Student: An arginine near the end of the target, glutathione S-transferase, meets two loops of this nanobody.

The target sequence: MMQPIFHIATVADWEAAQRSGAYTTSTRGRTLAEEGFIHASRTEQVAPVFERYYRDAGEPLVLLVVDPDRLSAEVRVEPVGADTYPHVYGPIDPAAVVEVHPLDADGRWGQSRDQR

The starting binder: QVQLQESGGGSVQAGGSLKLSCAASGRTSSIWLMGWFRQAPGQDREFVATIKDDGSAYYADSVKGRFTISRDNAKNTGYLQMNSLKPEDTAVYYCAAYVYRSISSGVLRLYWGQGTQVTVSS

Here is the predicted structure of the unmutated complex.
């Protein structure tokens, strides 16, 4: 079983994808068409990605937990700087998103309502 | 299973006001985010406003300063006060809510209302 991959999305972009059947935002403000792939993360990479691209977004954010076995698009693990990241070479089907978590103002997720 | 029911739509003249309500019922855990989206004929559905459970609100540029979103967490109800309405605000307005799946889970589920018509005549 492949490990899940993670993607930070605005609520607006995630809503649009669920309506259209295809999620096509790569990183904040950049599209699949512009980048050639959708940038995704391992668990530990979510916080640095939030810091670099989403800290000042202002709009509500969700963390999409993606099952790569459900994707029609190819996932490649590719170097970016000194690290590697999973890149999705095509749209993310909403059915491949198995969990949606709120992402708070500090880029944290996974806490229940009661633990906040 | 959560159901959302919108109310408060109708017809007004330009410059008028309307207040939309969205009541959530059913197996409701805490609601993380309530929001409004709208769709005019021949157009894609567009974001209007959202409000988190902590009261922080976010608005589309086209409605800032004219619309105010609010929520009553005890009643599981959200509101959209629409002032200074323009003909271009004419649309079906849809309520949306992200609800925690359970009190012990951080995982969300999204629910939609059926929509309420707002018509603004010049």
């Amino acid at each position: 079983m492949m490990q899940p991959i993670f993607h930070i999305a605005t609520v607006a972009d995630w809503e649009a994808a669920q309506r259209s059947g295809a999620y096509t935002t790569s990183t904040r403000g950049r599209t699949l068409a512009e980048e050639g792939f959708i940038h995704a993360s391992r668990t530990e990479q979510v916080a640095p990605v939030f810091e670099r691209y989403y800290r000042d977004a202002g709009e509500p954010l969700v963390l999409l937990v993606v099952d790569p076995d459900r994707l029609s698009a190819e996932v490649r693990v590719e170097p970016v700087g000194a690290d590697t990241y999973p890149h999705v070479y095509g749209p993310i089907d909403p059915a491949a998103v198995v969990e949606v978590h709120p992402l708070d103002a500090d880029g944290r997720w996974g806490q229940s309502r009661d633990q906040r | 299973q959560v159901q959302l029911q919108e109310s408060g739509g109708g017809s007004v003249q330009a410059g008028g006001s309307l207040k939309l309500s969205c009541a959530a019922s059913g197996r409701t855990s805490s609601i993380w985010l309530m929001g409004w989206f709208r769709q005019a004929p021949g157009q894609d559905r567009e974001f209007v406003a959202t409000i988190k459970d902590d009261g922080s609100a976010y608005y589309a540029d086209s409605v800032k300063g004219r619309f105010t979103i609010s929520r009553d967490n005890a009643k599981n109800t959200g509101y959209l006060q629409m002032n200074s309405l323009k003909p271009e605000d004419t649309a079906v307005y849809y309520c949306a809510a992200y609800v925690y799946r359970s009190i012990s889970s951080g995982v969300l589920r999204l629910y939609w209302g059926q929509g309420t018509q707002v018509t603004v005549s010049s």

Tutor: That is Arg113. The site also includes the target's Val11, Pro60 and a strand from Glu99 to Pro102. All structures and binding effects here are computed, not measured. Numbering runs sequentially along each chain, without an antibody scheme. Substituted residues are always the binder's, and the residues they touch are the target's.

Student: Take tyrosine 100 to threonine, serine 105 to glycine and glycine 106 to tyrosine, all in CDR3. Tyr100 rests against Pro102 and Arg113, while the others only graze the target. Is this mutant predicted to bind worse?

Tutor: Yes, far worse, with no reliable binding pose. Losing the ring at 100 may matter, but the three effects cannot be separated.

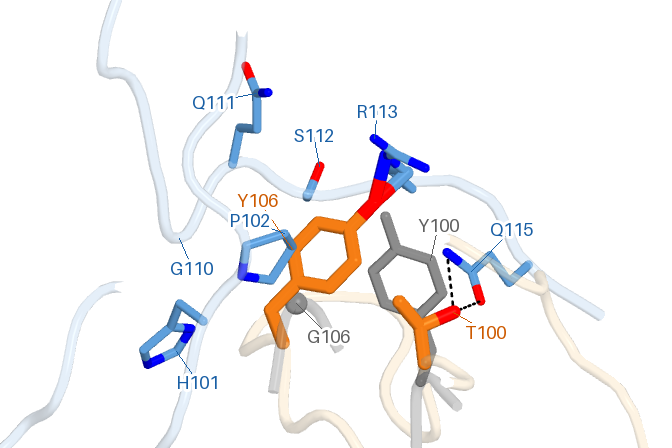
Glycine 106 to tyrosine and tyrosine 100 to threonine near Pro102 and Arg113, with old side chains gray, new ones orange and target residues blue. In every panel, a dashed line is a polar contact in that particular model; a bond that most other predictions lack is treated as absent in the text.

Student: Now aspartate 53 and glycine 106 each go to phenylalanine. Asp53, in CDR2, has no stable contact, and Gly106 skims the strand. Predicted gain, loss or wash?

Tutor: A large loss. Phe53 finds no partner. Phe106 presses against His101, Pro102, Trp109, Gly110, Gln111 and Arg113, but the binder's Ser30 loses its packing with Arg113. The bulky ring may disturb the surrounding fit.

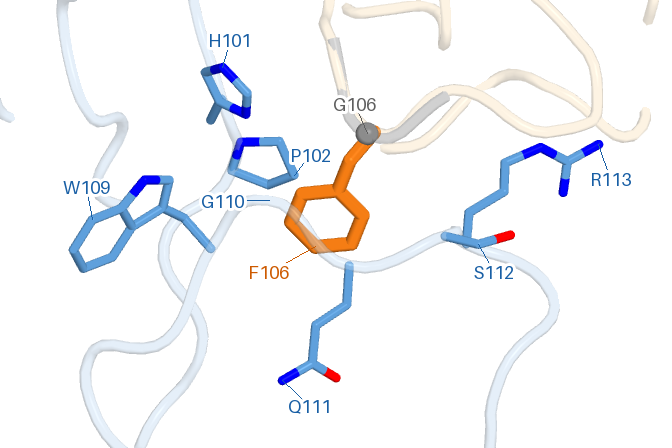
Glycine 106 to phenylalanine near the target's His101, Trp109 and Arg113.

Student: Is the binder improved by threonine 50 to isoleucine with serine 104 to glycine? Thr50 in CDR2 lies against Pro60, and Ser104 in CDR3 brushes Ser112.

Tutor: It appears not; predicted binding worsens. Both contacts persist, and the binder's Trp32 gains Pro60 while its Leu33 loses Val11. Larger isoleucine may shift the packing, or glycine may loosen the loop.

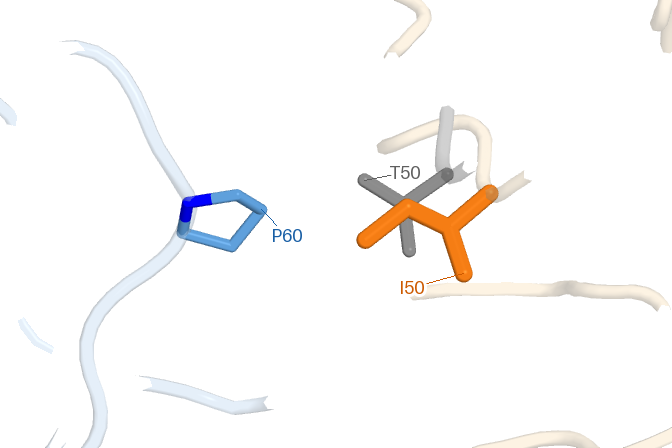
Threonine 50 to isoleucine beside the target's Pro60.

Student: Consider tyrosine 100 to isoleucine, isoleucine 103 to arginine and glycine 106 to phenylalanine. Tyr100 contacts Pro102 and Arg113, Ile103 contacts Asp114, and Gly106 skims the strand. Is this predicted to improve on the incumbent, still the starting design?

Tutor: No, a big step backward. Ile100 has no lasting contact and Arg103 hardly reaches Asp114. Phe106 meets Gly110 and Arg113, and the binder's Ser105 gains a backbone hydrogen bond to His101, but Ser30 again loses its Arg113 packing. Disruption around that arginine is a plausible cause.

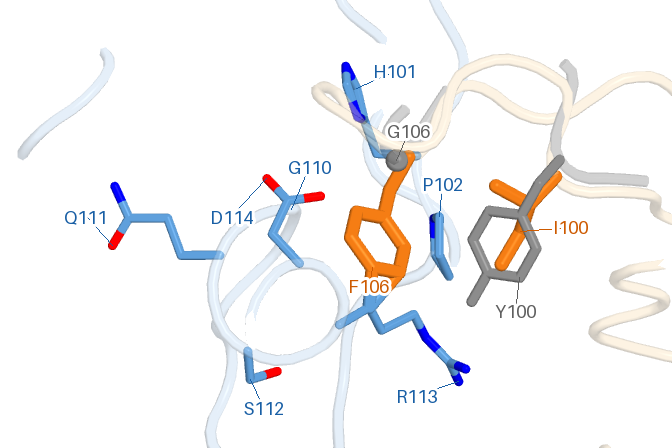
Glycine 106 to phenylalanine and tyrosine 100 to isoleucine near the target's Pro102, Gly110 and Arg113.

Student: Ser104 only brushes Ser112. Is serine 104 to threonine alone expected to bind worse?

Tutor: No, about equally, so the incumbent stays. Thr104 makes no steady contact, suggesting its extra methyl has nothing to grip.

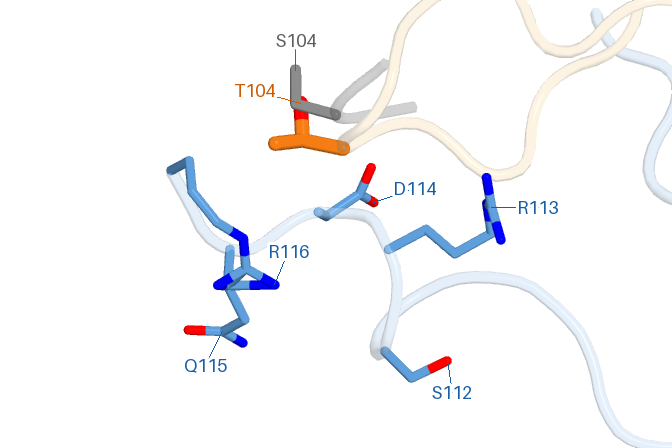
Serine 104 to threonine near the target's Ser112 and Asp114.

Student: Next come serine 30 to asparagine, threonine 50 to valine and valine 107 to phenylalanine. Ser30 in CDR1 hydrogen-bonds to Arg113, Thr50 touches Pro60, and Val107 in CDR3 sits against Glu99 and His101. Gain, loss or wash?

Tutor: A large predicted loss, with no convincing placement on the target. Phenylalanine might crowd the strand, though no substitution is isolated.

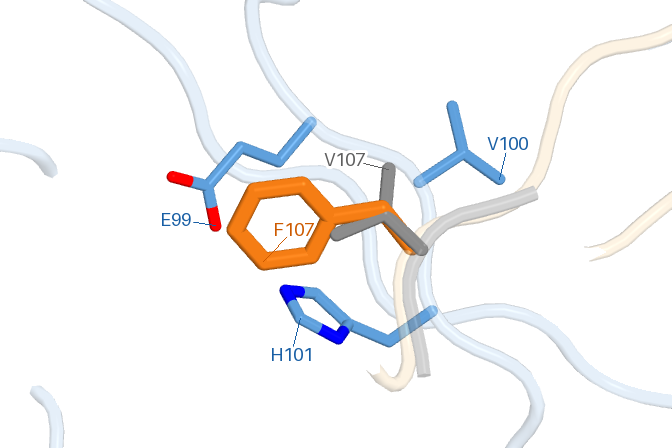
Valine 107 to phenylalanine beside the target's Glu99, Val100 and His101.

Student: Ile103 leans on Asp114. Is the binder improved by isoleucine 103 to proline?

Tutor: It appears so; predicted binding improves, and this becomes the incumbent. Pro103 forms backbone-to-backbone hydrogen bonds with Arg113 and Asp114. Proline has no amide hydrogen to donate, but its ring restricts the backbone, probably holding its carbonyl where it can accept such bonds.

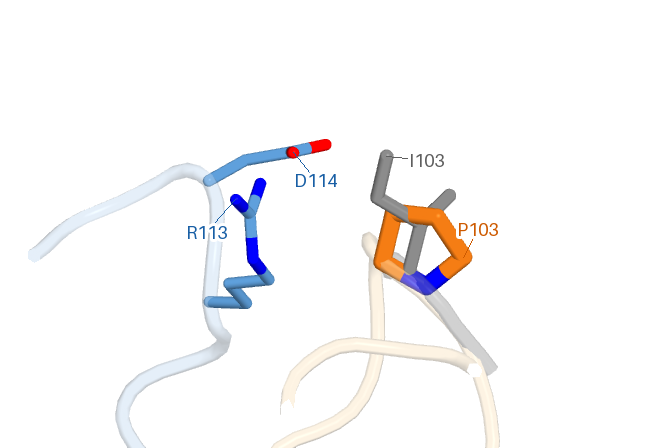
Isoleucine 103 to proline beside the target's Arg113 and Asp114.

Student: Take leucine 33 to phenylalanine, tyrosine 100 to glutamate and proline 103 to valine. Leu33 in CDR1 touches Val11 and Pro60, Pro103 has those backbone bonds, and Tyr100 now also hydrogen-bonds to Arg116. Is this predicted to beat the incumbent?

Tutor: No, it falls far behind, and no dependable pose emerges. Glutamate's charge could suit the arginines, but apparently cannot offset the combined changes in shape.

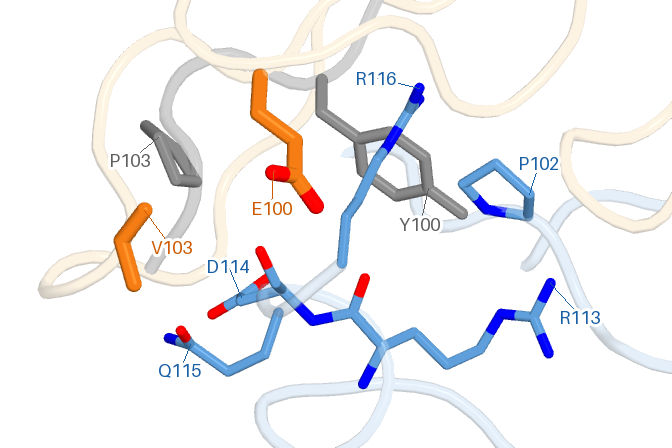
Tyrosine 100 to glutamate and proline 103 to valine near the target's Arg113, Asp114 and Arg116.

Student: What about threonine 50 to tyrosine, tyrosine 98 to valine and leucine 108 to tryptophan? Thr50 touches Pro60. In CDR3, Tyr98 grazes the helix around Trp14, while Leu108 lies along Val100 to Pro102, its backbone hydrogen-bonded to Val100's. Is binding expected to worsen?

Tutor: Yes, greatly, and the pose is uncertain. Large rings at 50 and 108 may overfill places where smaller side chains already fit.

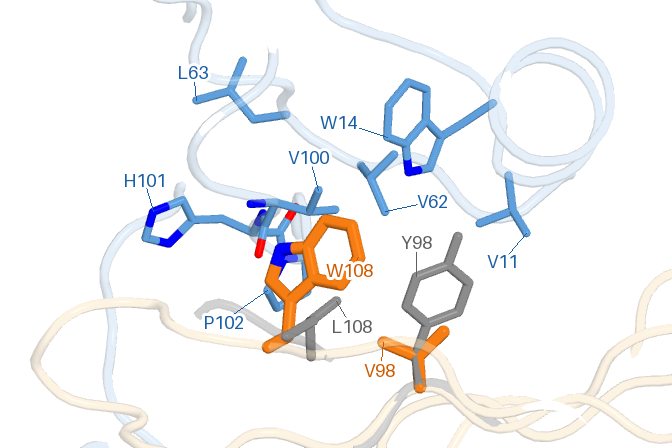
Leucine 108 to tryptophan and tyrosine 98 to valine, laid onto the earlier design's pose, near the target's Trp14, Val100 and Pro102.

Student: Then tryptophan 32 to aspartate with valine 107 to asparagine. Trp32 in CDR1 covers Val11, Val62 and Pro102, and Val107 meets Glu99 and His101. Gain, loss or wash?

Tutor: A heavy predicted loss, without a trustworthy pose. Both substitutions replace hydrophobic packing with polar groups, which are probably costly to bury here.

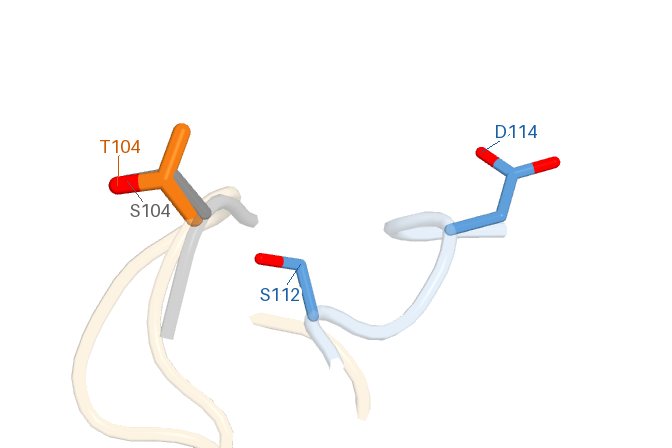
Serine 104 to threonine near the target's Ser112 and Asp114.

Student: Going back a step, serine 104 to threonine comes just before that pair, on the same incumbent carrying Pro103. There Ser104 lightly touches Ser112 and Asp114. Is the binder improved by it?

Tutor: It appears not; predicted binding hardly changes. Thr104 just brushes Ser112, so this position seems tolerant of the extra methyl. Neither it nor the pair that follows it is carried forward.

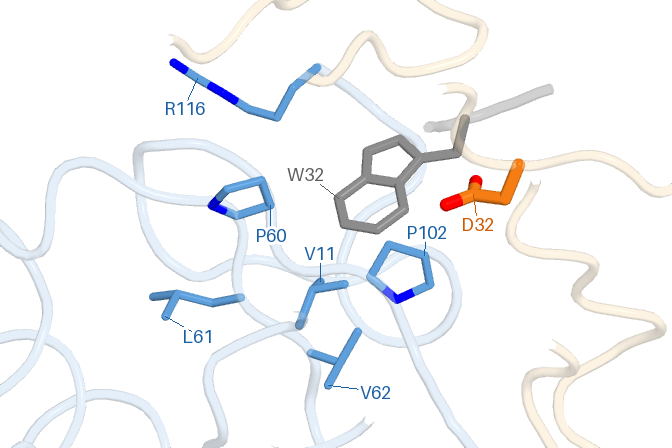
Tryptophan 32 to aspartate near the target's Val11, Val62 and Pro102.

Student: Consider aspartate 53 to glutamine, tyrosine 58 to aspartate and tyrosine 100 to histidine. Asp53 grazes Arg116, Tyr58 in CDR2 covers the target's Gly58 to Pro60, and Tyr100 engages Pro102, Arg113 and Arg116. Is an improvement predicted?

Tutor: No, a major step backward, with no settled pose. Two tyrosine surfaces disappear, and Asp58 may be repelled by the target's Glu59.

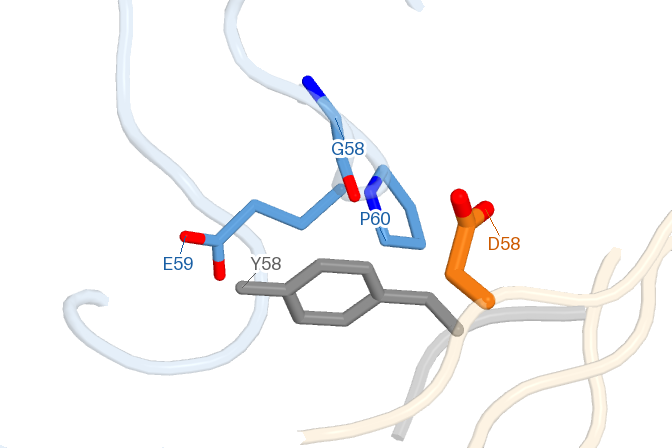
Tyrosine 58 to aspartate beside the target's Gly58, Glu59 and Pro60.

Student: Now serine 29 to phenylalanine, serine 104 to threonine and glycine 106 to serine. Ser29 in CDR1 has no stable contact, Ser104 brushes Ser112 and Asp114, and Gly106 skims the strand, Gln111 and Ser112. Is this mutant predicted to bind worse?

Tutor: No, better, and all three carry forward. Ser106 hydrogen-bonds to His101 and the backbone of Gly110, nestling against that glycine. Phe29 stays unengaged and Thr104 marginal. The binder's Arg45 loses its salt bridge to Glu15, and its Phe47 leaves Ala12. Ser106 is the likeliest contributor, adding a hydroxyl without a ring's bulk, but it is not tested alone.

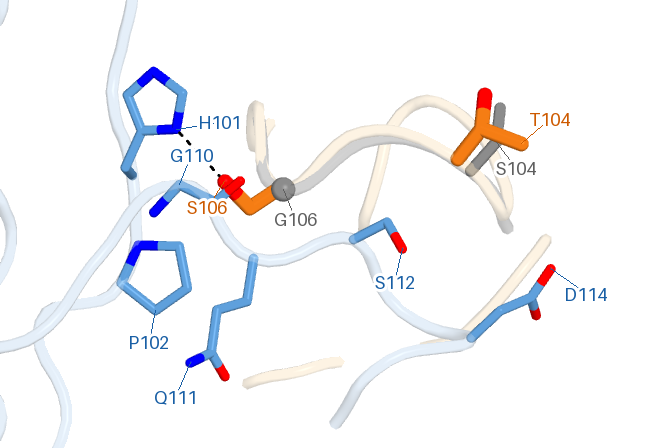
Glycine 106 to serine and serine 104 to threonine near the target's His101, Gly110 and Ser112.

Student: Take tyrosine 100 to aspartate with proline 103 to alanine. Tyr100 rests on Pro102 and Arg113 and hydrogen-bonds to Arg116, while Pro103 now only grazes Arg113 and Asp114. Gain, loss or wash?

Tutor: A large predicted loss. Asp100 forms a salt bridge with Arg113, Ala103 makes a backbone hydrogen bond to Ser112, and the binder's Ser106 reaches Pro102. However, position 100 gives up Pro102 and Arg116, suggesting that charge cannot replace the ring. A more flexible loop may also contribute.

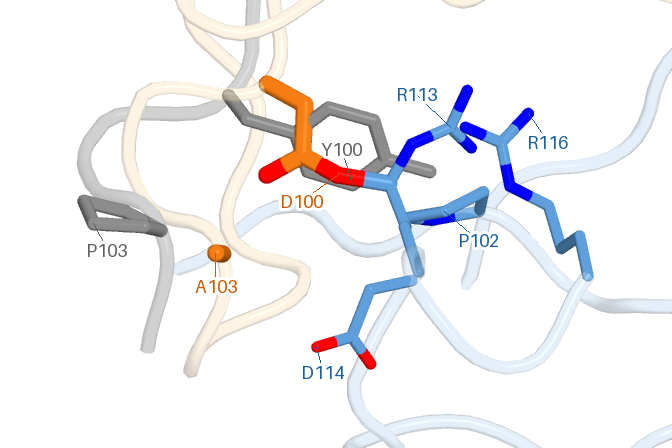
Tyrosine 100 to aspartate and proline 103 to alanine near the target's Pro102, Arg113 and Arg116.

Student: Asp54 in CDR2 has no steady partner. Is the binder improved by aspartate 54 to serine?

Tutor: It appears not; the prediction is about the same, and Asp54 stays. Ser54 is equally unengaged, which probably explains it.

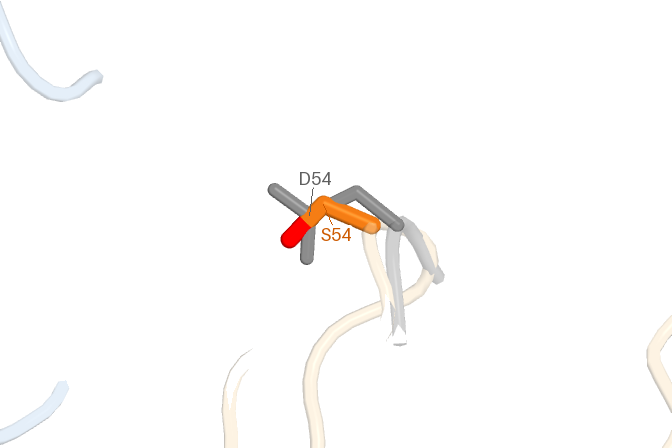
Aspartate 54 to serine, with no target residue close enough to draw.

Student: Consider lysine 52 to aspartate with arginine 101 to valine. Lys52 in CDR2 touches Pro60, while Arg101 in CDR3 has no lasting contact. Is this predicted to improve on the incumbent?

Tutor: Yes, an improvement, and both are kept. Neither new residue holds the target directly. The binder's Asp53 now packs against Arg113, its Pro103 gains a backbone hydrogen bond to Ser112, and its Ser106 trades the Gly110 hydrogen bond for a backbone one to His101. Making the binder less positive may suit the target's arginines, but neither substitution can take sole credit.

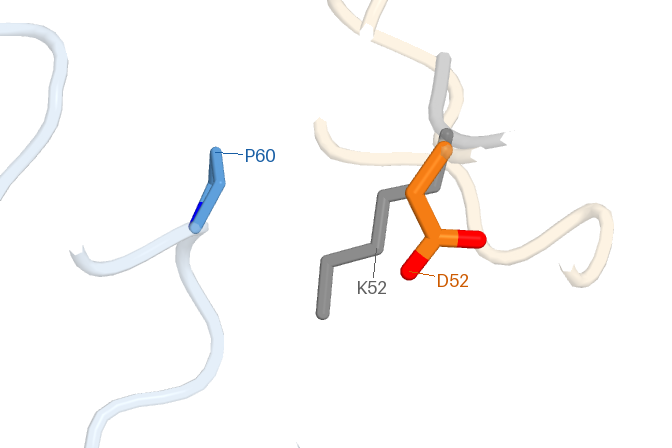
Lysine 52 to aspartate near the target's Pro60.

Student: What about aspartate 53 to arginine with proline 103 to isoleucine? Asp53 now has salt bridges to Arg113 and Arg116, and Pro103 has that bond to Ser112. Is binding expected to be worse?

Tutor: Yes, worse. Arg53 hydrogen-bonds to the backbone of Asp114 and Ile103 touches Gln115, but those salt bridges and the Ser112 bond vanish. Charge repulsion and lost loop rigidity are both plausible causes.

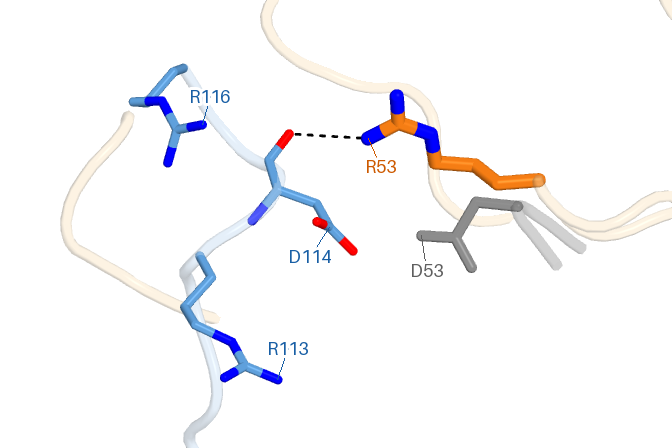
Aspartate 53 to arginine near the target's Arg113, Asp114 and Arg116.

Student: Which design comes out best overall?

Tutor: The incumbent carrying Phe29, Asp52, Val101, Pro103, Thr104 and Ser106. It is predicted to bind far better than the start, with a confidently modelled interface.

Its sequence: QVQLQESGGGSVQAGGSLKLSCAASGRTFSIWLMGWFRQAPGQDREFVATIDDDGSAYYADSVKGRFTISRDNAKNTGYLQMNSLKPEDTAVYYCAAYVYVSPTSSVLRLYWGQGTQVTVSS

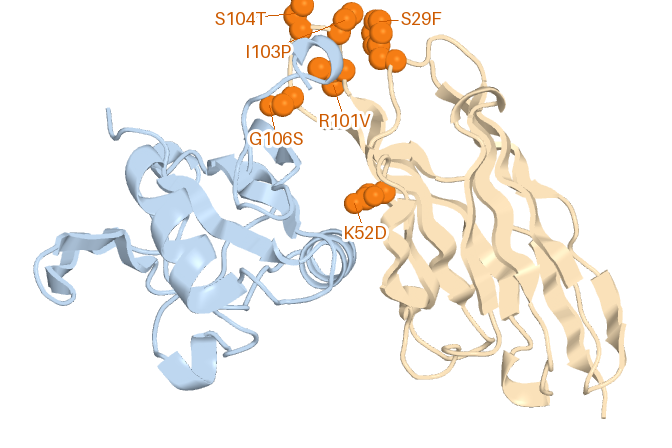
The whole final complex, with the target pale blue, the binder pale orange and side chains that differ from the start as orange spheres.

Student: So what does this target want from a binder?

Tutor: The predictions favor hydrophobic cover from the binder's Trp32 and Leu33 over the target's Val11, Pro60, Val62 and Pro102, with Thr50 and Tyr58 also against Pro60. Along the target's strand they favor aliphatic Val107 and Leu108, plus a small hydrogen-bonding side chain at binder position 106.

Around the target's Arg113 and Arg116, they favor a binder with small Ser30, aromatic Tyr100, loop-stiffening Pro103 and an acidic CDR2. Asp53 bridges both arginines and Asp54 ends up bridging Arg116, although replacing Asp54 earlier makes little difference.

They disfavor rings at 106, arginine at 53, replacing Tyr100, and putting bulkier or polar groups into established hydrophobic packing. Those cautions all come from combined substitutions, so they are less certain than the predicted benefit of proline at 103.